# Designing a minibinder against ribonuclease HI

How does a small helical protein grip a surface made mostly of loops, polar groups and charges? That is the problem posed by this site on bacterial ribonuclease HI. Such groups are comfortable in water, so a binder that covers them must make up for the water it displaces. All structures and binding effects here come from generating and scoring computer models, not from measurement.

The target sequence is: MKTEKPVREAVVFSDGASSGNPGPAGIGVVVIIGDKKIVLSEPIGNATNNVAEYSALIRGLETALKQRADAVNIRLDSELIVRQLNGVYRVKNEGLVPLYRKVCALLENFRSYNITHIPRTENSEADSLAKKAVQRVNR

The starting binder, with 71 residues forming two helices joined by a loop, is: QEEKELKADIEFQTIHIRMHRKLVARFFRLLAEGELSEEERERYMQQIANIFSMMIELEKRIERLEKELKQ

Here is the predicted structure of the unmutated complex.
Amino acid sequence: MKTEKPVREAVVFSDGASSGNPGPAGIGVVVIIGDKKIVLSEPIGNATNNVAEYSALIRGLETALKQRADAVNIRLDSELIVRQLNGVYRVKNEGLVPLYRKVCALLENFRSYNITHIPRTENSEADSLAKKAVQRVNR
Amino acid sequence: QEEKELKADIEFQTIHIRMHRKLVARFFRLLAEGELSEEERERYMQQIANIFSMMIELEKRIERLEKELKQ
């Protein structure tokens, strides 16, 4: 007799923002799982845009795991980062390699995952949260 | 050097093909053992198809890079 439990799926929207490249940076994260919506808007100090983007994704994955997601659907508006995570473009930047490796390690904790590139207009909430976090640093 | 960069690119893509193959196996296990709605089952089947397409793309890229390495 099978006793399998339903798959808990999370959807993660993430985006990073930087005032300069590098400069004061922040992250925006939206995690949707079950009937919950979790929203994060956090400064991360000085960073490049790509460091902020990877940092946002890491926080989103950590949040999904804390919520005991079995599977995660990741939505990013950075085509570069999506292609790096899918294996099309190698991560060469020494500052990004550790973040890329951390994402890969976090993904191993899920039973499955899916990484999708979405238009910026479909990532507006994460984008706004990231920009709000940058504005708080500058105040 | 240029040859070192091509070899690193090939290795990166080879590792990701292996990761994709493992992910496909995980999806098949979910389809076999999970309590899935018809919609979830169809979505997982589509995700498997997308991963196969990505693995084919990576294999073609590796073939192209290997030809460049021999020039």

Each trial alters the current lead, initially this starting binder, and is compared with it. Replacements always refer to the binder.

1. What happens with p.Glu5Lys and p.Arg61Lys together? The binder's Glu5, in the first helix, forms salt bridges with target Arg90 and Lys92, while Arg61, in the second, only grazes target Val88. The result is a large predicted loss, and no reliable bound structure emerges. Placing lysine opposite two positive charges is the likelier cause, though the replacements are not tested separately.

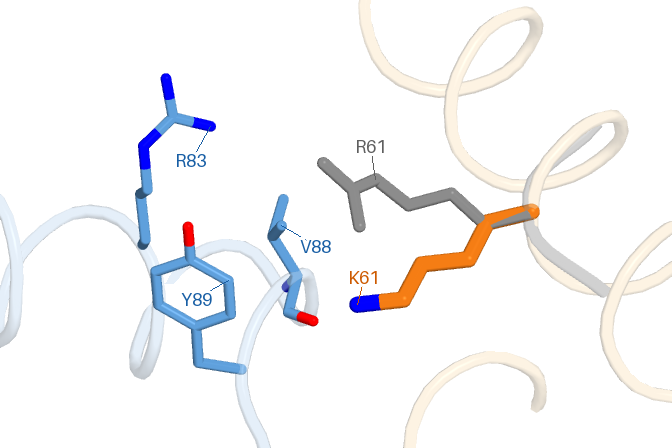
The p.Arg61Lys replacement is overlaid on the earlier pose, with the old side chain gray, the new one orange, and target Arg83, Val88 and Tyr89 blue. These views use one predicted model apiece and draw its polar contacts as dashes; some don't hold up in repeat predictions, and the text doesn't count them.

2. How do p.Gln13Leu and p.Met54Leu fare? Gln13 in the first helix brushes target Gly87 and Val88, and Met54 in the second rests against target Asn86 and Val88. Predicted affinity is essentially unchanged, so neither is kept. Leu13 stays near Gly87 and Leu54 retains Asn86, but both lose Val88, and binder Tyr44 stops leaning on target Glu9. Leucine seems an adequate substitute that adds nothing.

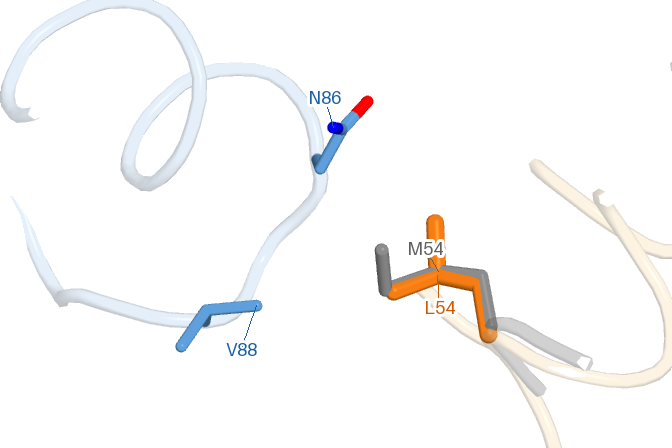
The p.Met54Leu replacement is shown beside target Asn86 and Val88.

3. What does p.Leu30Phe do? Leu30, late in the binder's first helix, lies against target Arg111. The variant is inferior by the score and is dropped. The ring reaches target Val7 and Ser112 as well as Arg111, but elsewhere binder Met54 loses target Val88, and binder Glu40 moves away from target Glu9. The extra bulk may shift the whole binder, offsetting the added local contact.

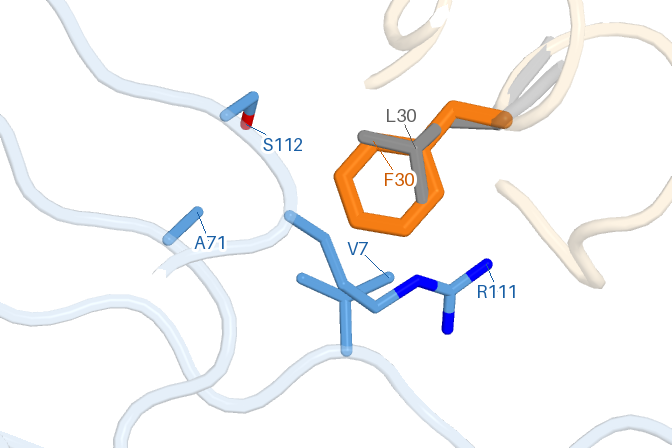
Target Val7, Ala71, Arg111 and Ser112 surround p.Leu30Phe.

4. How does the interface respond to p.Asp9His? The binder's Asp9, a helical turn from Glu5, also pairs with target Arg90. Predicted affinity is far lower, and the variant cannot be placed with confidence. Histidine is mostly uncharged at neutral pH, so this single replacement probably removes an important salt bridge.

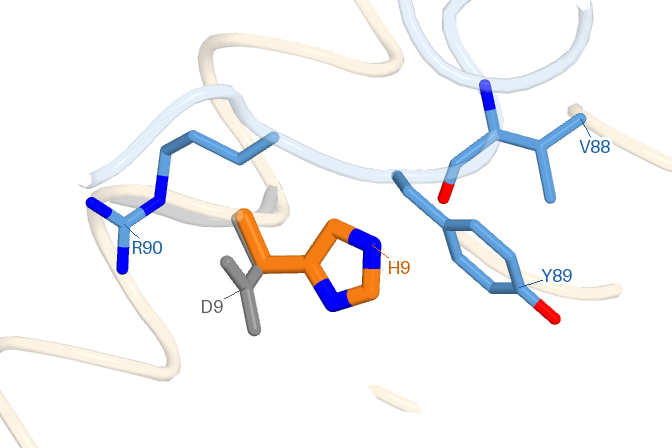
The p.Asp9His replacement is overlaid on the earlier pose near target Val88, Tyr89 and Arg90.

5. What comes of p.Ala8Leu? Ala8, in the same stretch of binder helix, sets its methyl group against target Arg90. The replacement is computed to be strongly unfavorable, leaving no trustworthy model of the complex. Leucine plausibly crowds Arg90 out of the position where it meets the binder's acidic side chains.

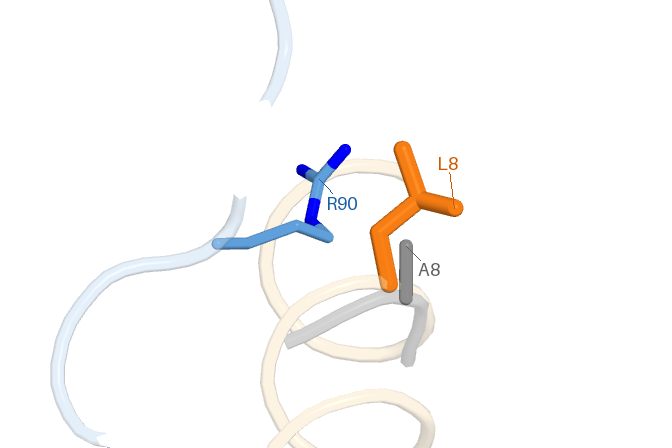
Target Arg90 appears with p.Ala8Leu, superimposed on the earlier pose.

6. What is the effect of p.Leu23Val with p.Leu36Lys? Leu23, in the first helix, nestles against target Ser112 and Tyr113, while Leu36, in the loop, just reaches target Val7. The pair is expected to hurt badly, and its binding arrangement is uncertain. Valine is shorter than leucine and less suited to a helix, and lysine brings charge toward a nonpolar neighbor. Either could be responsible.

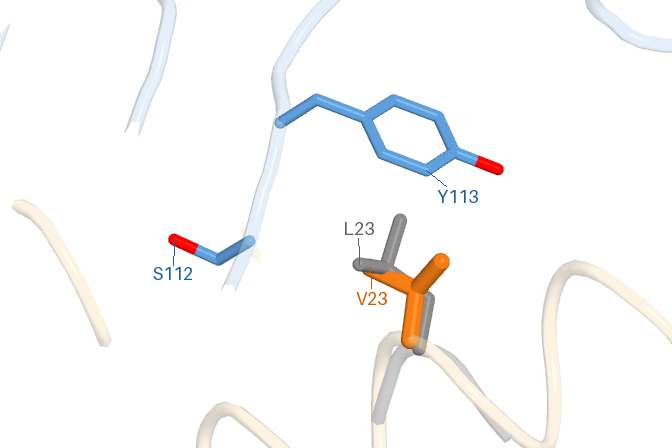
The p.Leu23Val replacement is laid onto the earlier pose beside target Ser112 and Tyr113.

7. Where do p.His16Leu and p.Arg43Asn take the design? His16, midway along the first helix, fits against target Leu85, Asn86, Gly87 and Tyr100, hydrogen bonding to Tyr100 and the Leu85 backbone. Arg43, in the second helix, forms a salt bridge with target Glu9. This variant is far inferior by the score and has no dependable docked structure. Leucine cannot make those hydrogen bonds and asparagine lacks the charge, so both may contribute.

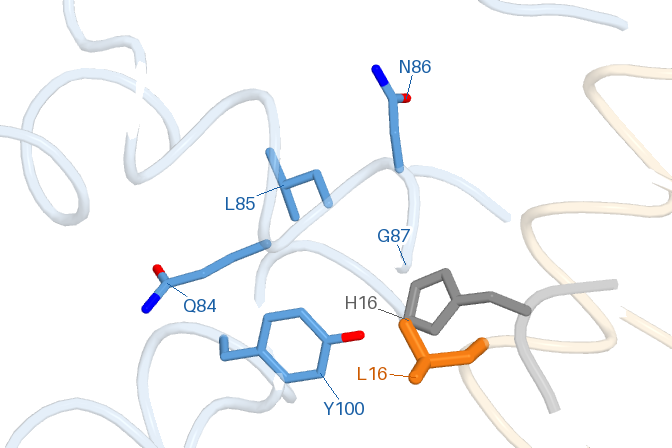
The p.His16Leu replacement is drawn among target Gln84, Leu85, Asn86, Gly87 and Tyr100.

8. What follows from the charge reversal p.Glu35Arg? Glu35, in the binder's loop, makes only glancing contact with target Glu4, Lys5 and Pro6. This is a predicted gain, and the variant becomes the current lead. Arg35 settles against Glu4, although it also approaches the target's positive Arg111. The benefit may come from removing a negative charge near Glu4 while offering a long side chain for contact.

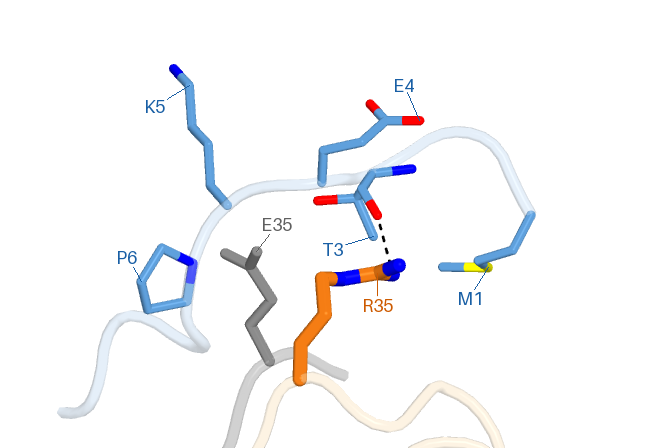
Target Met1, Thr3, Glu4, Lys5 and Pro6 are shown around p.Glu35Arg.

9. How do p.Met19Asp and p.Tyr44His compare with the current lead? Met19, in the first helix, covers target Cys104, and Tyr44, in the second, leans on target Glu9 and hydrogen bonds to it. Predicted affinity is much lower, with no convincing placement on the target. Aspartate would put a charge at a nonpolar contact, and histidine may be too short to reach Glu9, but their shares of the loss are unknown.

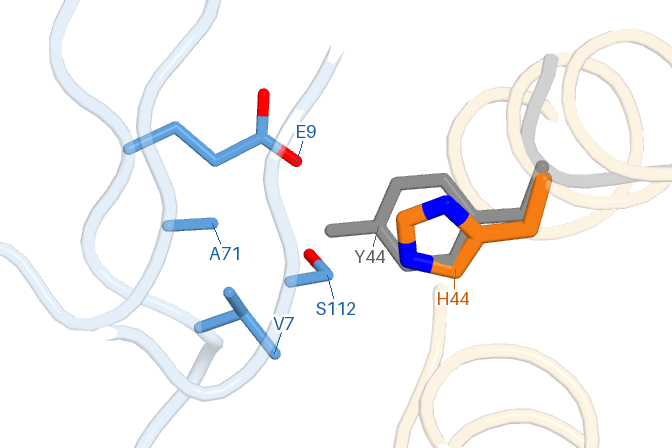
The p.Tyr44His replacement is overlaid on the earlier pose with target Val7, Glu9, Ala71 and Ser112.

10. What about p.Glu40Arg combined with p.Tyr44Glu? Both positions in the second helix face target Glu9, Glu40 as a nearby like charge and Tyr44 as a hydrogen bond partner. The combination is computed to be highly unfavorable, and its contacts cannot be read reliably. Any relief from removing Glu40 may be outweighed by losing the tyrosine and placing a new acid beside Glu9.

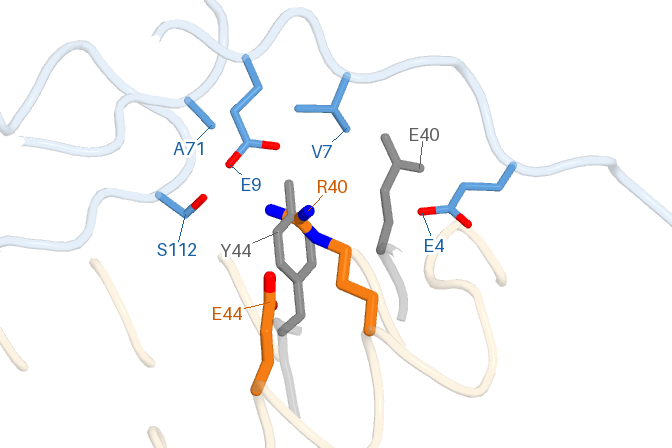
Both p.Tyr44Glu and p.Glu40Arg appear with target Glu4, Val7, Glu9, Ala71 and Ser112.

11. How does p.Met54His play out? In the current lead, Met54 of the second helix rests on target Asn86. A large predicted loss follows, and the binding geometry is left unresolved. Since leucine is tolerated here in trial 2, the position appears to prefer an aliphatic side chain to a rigid, polar ring.

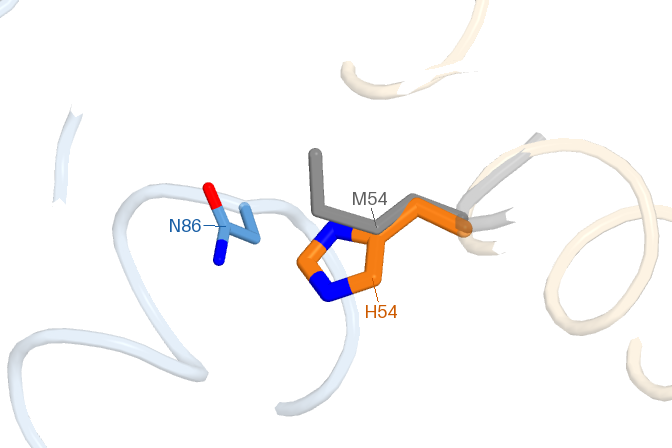
Target Asn86 is drawn beside p.Met54His, superimposed on the earlier pose.

12. What does p.Arg35Met change? The binder's loop residue Arg35 lies against target Glu4 and near target Arg111. By the score the two designs are about level, so arginine stays. Met35 only skims target Lys2 and Glu4. This suggests that the predicted gain in trial 8 owes more to removing glutamate than to adding a positive charge.

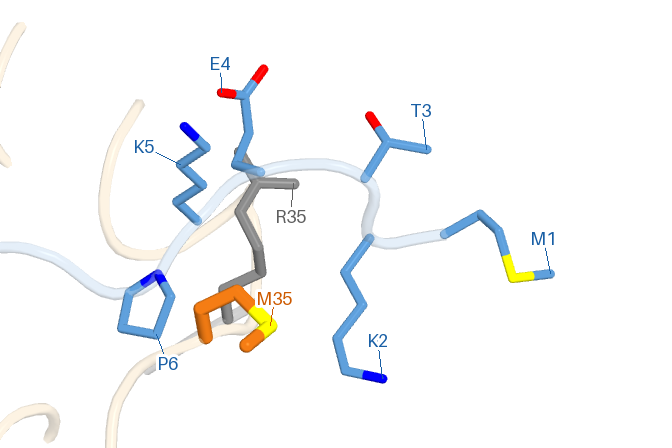
The p.Arg35Met replacement is shown with the target stretch from Met1 to Pro6.

13. What happens with p.Gly34Ser? Gly34, in the binder's loop, has no consistent contact with the target. The replacement is expected to help, and it joins Arg35 in the current lead. Ser34 itself only brushes target Glu4, Lys5, Val7 and Arg111. However, binder Leu30 now meets Val7, and the Arg35 backbone hydrogen bonds to the backbone of target Lys5. Serine is less flexible than glycine and may steady the loop in a useful shape.

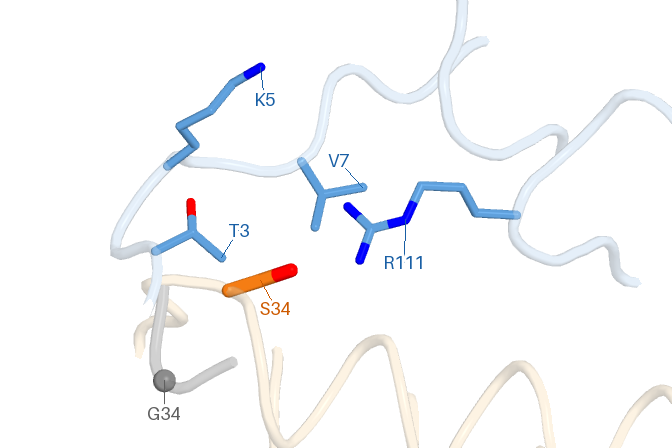
The p.Gly34Ser replacement appears near target Thr3, Lys5, Val7 and Arg111, with the old binder laid onto the new pose.

14. How do p.Arg35Asn and p.Tyr44Trp perform together? Binder Arg35 now rests on target Glu4 and hydrogen bonds to the backbones of Glu4 and Lys5. Binder Tyr44 touches target Val7 and Glu9, with a hydrogen bond to the latter. Predicted affinity is lower, and the pair is set aside. Trp44 keeps the tyrosine's contacts, whereas Asn35 loses the hydrogen bonds and scarcely reaches Glu4. That points toward the loop, although a cost from tryptophan's bulk cannot be excluded.

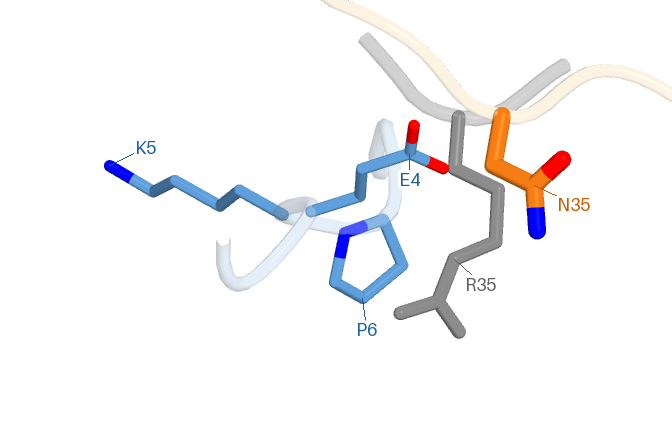
Target Glu4, Lys5 and Pro6 are drawn next to p.Arg35Asn.

15. What does an added hydroxyl do in p.Phe27Tyr? Phe27, in the binder's first helix, sits against target Ser112. The replacement is computed to be roughly neutral and is not carried forward. Tyr27 keeps that contact and hydrogen bonds to the backbone of target Tyr113, but binder Leu30 loses target Val7. The two effects may cancel.

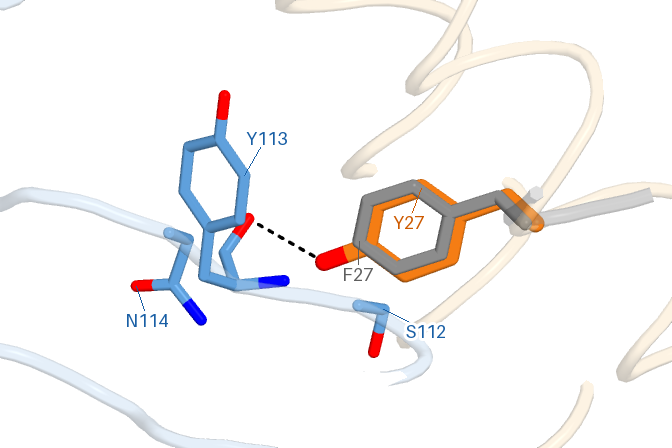
The p.Phe27Tyr replacement is shown beside target Ser112, Tyr113 and Asn114.

16. What results from p.Leu23Ile with p.Glu33Asp? In the first helix, Leu23 contacts target Ser112 and Tyr113, and Glu33 now forms a salt bridge with target Arg111. The variant is far inferior by the score, and no well-defined complex emerges. Isoleucine, like valine in trial 6, branches close to the backbone and may fit poorly, while aspartate may fall short of Arg111. Neither trial isolates position 23.

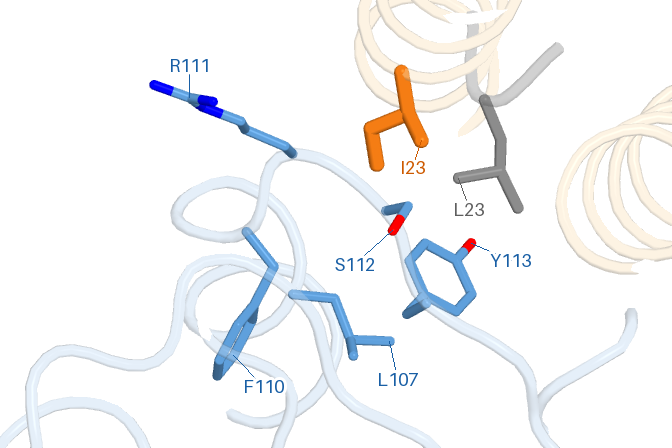
Target Leu107, Phe110, Arg111, Ser112 and Tyr113 surround p.Leu23Ile.

17. How does the design respond to p.Gln13His and p.Phe27Thr? Both lie in the first helix, where Gln13 grazes target Gly87 and Val88 and Phe27 leans on target Ser112. Predicted affinity is higher, so both enter the current lead. His13 hydrogen bonds to the Gly87 backbone and fits against Val88. Thr27 keeps the Ser112 contact and adds a hydrogen bond to it, and binder Gln47 now bonds to Ser112 too. Better polar pairing is a plausible reason, though neither replacement can be credited alone.

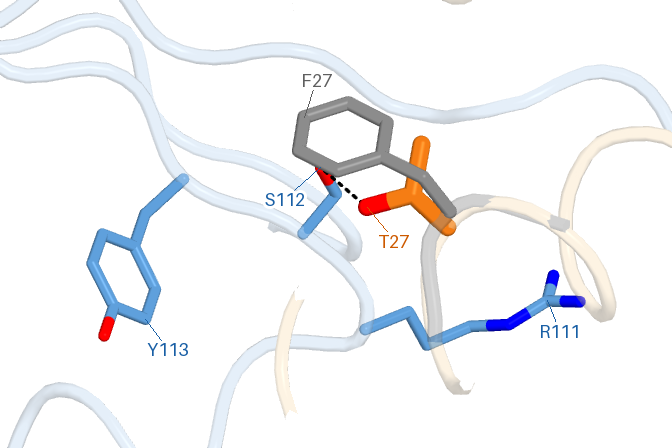
The p.Phe27Thr replacement is drawn with target Arg111, Ser112 and Tyr113.

18. What does p.Arg35Met do with Ser34 beside it? Binder Arg35 lies against target Glu4 and Pro6 and hydrogen bonds to the backbones of Glu4 and Lys5. Predicted affinity hardly moves, and arginine is retained. Met35 loses the bond to Glu4, but lies along Glu4, Lys5 and Pro6 and preserves the backbone pairing with Lys5. Side-chain length and backbone placement seem to matter more here than positive charge.

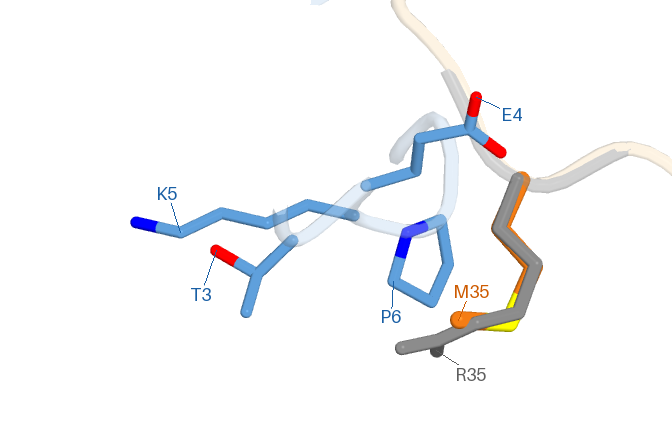
Target Thr3, Glu4, Lys5 and Pro6 appear alongside p.Arg35Met.

The best design overall comes from trial 17. It carries p.Gln13His, p.Phe27Thr, p.Gly34Ser and p.Glu35Arg, is far superior to the starting binder by the score, and has a confidently modelled interface.

Its sequence is: QEEKELKADIEFHTIHIRMHRKLVARTFRLLAESRLSEEERERYMQQIANIFSMMIELEKRIERLEKELKQ

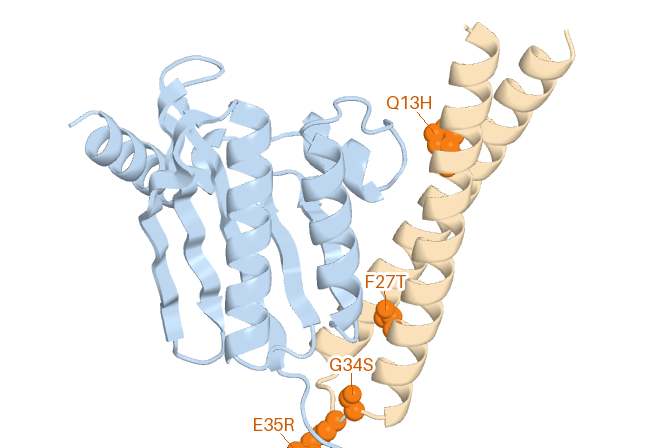
The whole final complex shows the target in pale blue and the binder in pale orange, with side chains that differ from the start as orange spheres.

So what does this target want from a binder? The predictions favor acids at binder positions 5 and 9, facing target Arg90 and, for Glu5, Lys92, with a small residue at position 8. Single replacements support Asp9 and Ala8 most directly. Further along, the modelled interface uses binder histidines 13, 16 and 20 to hydrogen bond to the target backbone from Leu85 to Gly87. Binder Phe12, Met19 and Leu23 supply nonpolar contact around them, although Phe12 and His20 are never varied. Position 27 accepts either an aromatic ring or a threonine that bonds to target Ser112.

In the binder's loop, the predictions favor serine over glycine at 34 and a long, nonacidic side chain such as arginine or methionine at 35. In the second helix, they favor methionine or leucine at 54 and, on evidence from paired replacements, keeping Arg43 and Tyr44 opposite target Glu9.

The clearest things to avoid are losing the acid at binder position 9, adding bulk at 8 or 30, and placing histidine at 54. Paired trials also cast doubt on a positive charge at 5, leucine at 16, an acid at 19 or 44, and valine or isoleucine at 23. Overall, the predictions favor preserving the existing salt bridges and snug contacts while adding hydrogen bonds to the target's exposed backbone and small polar groups.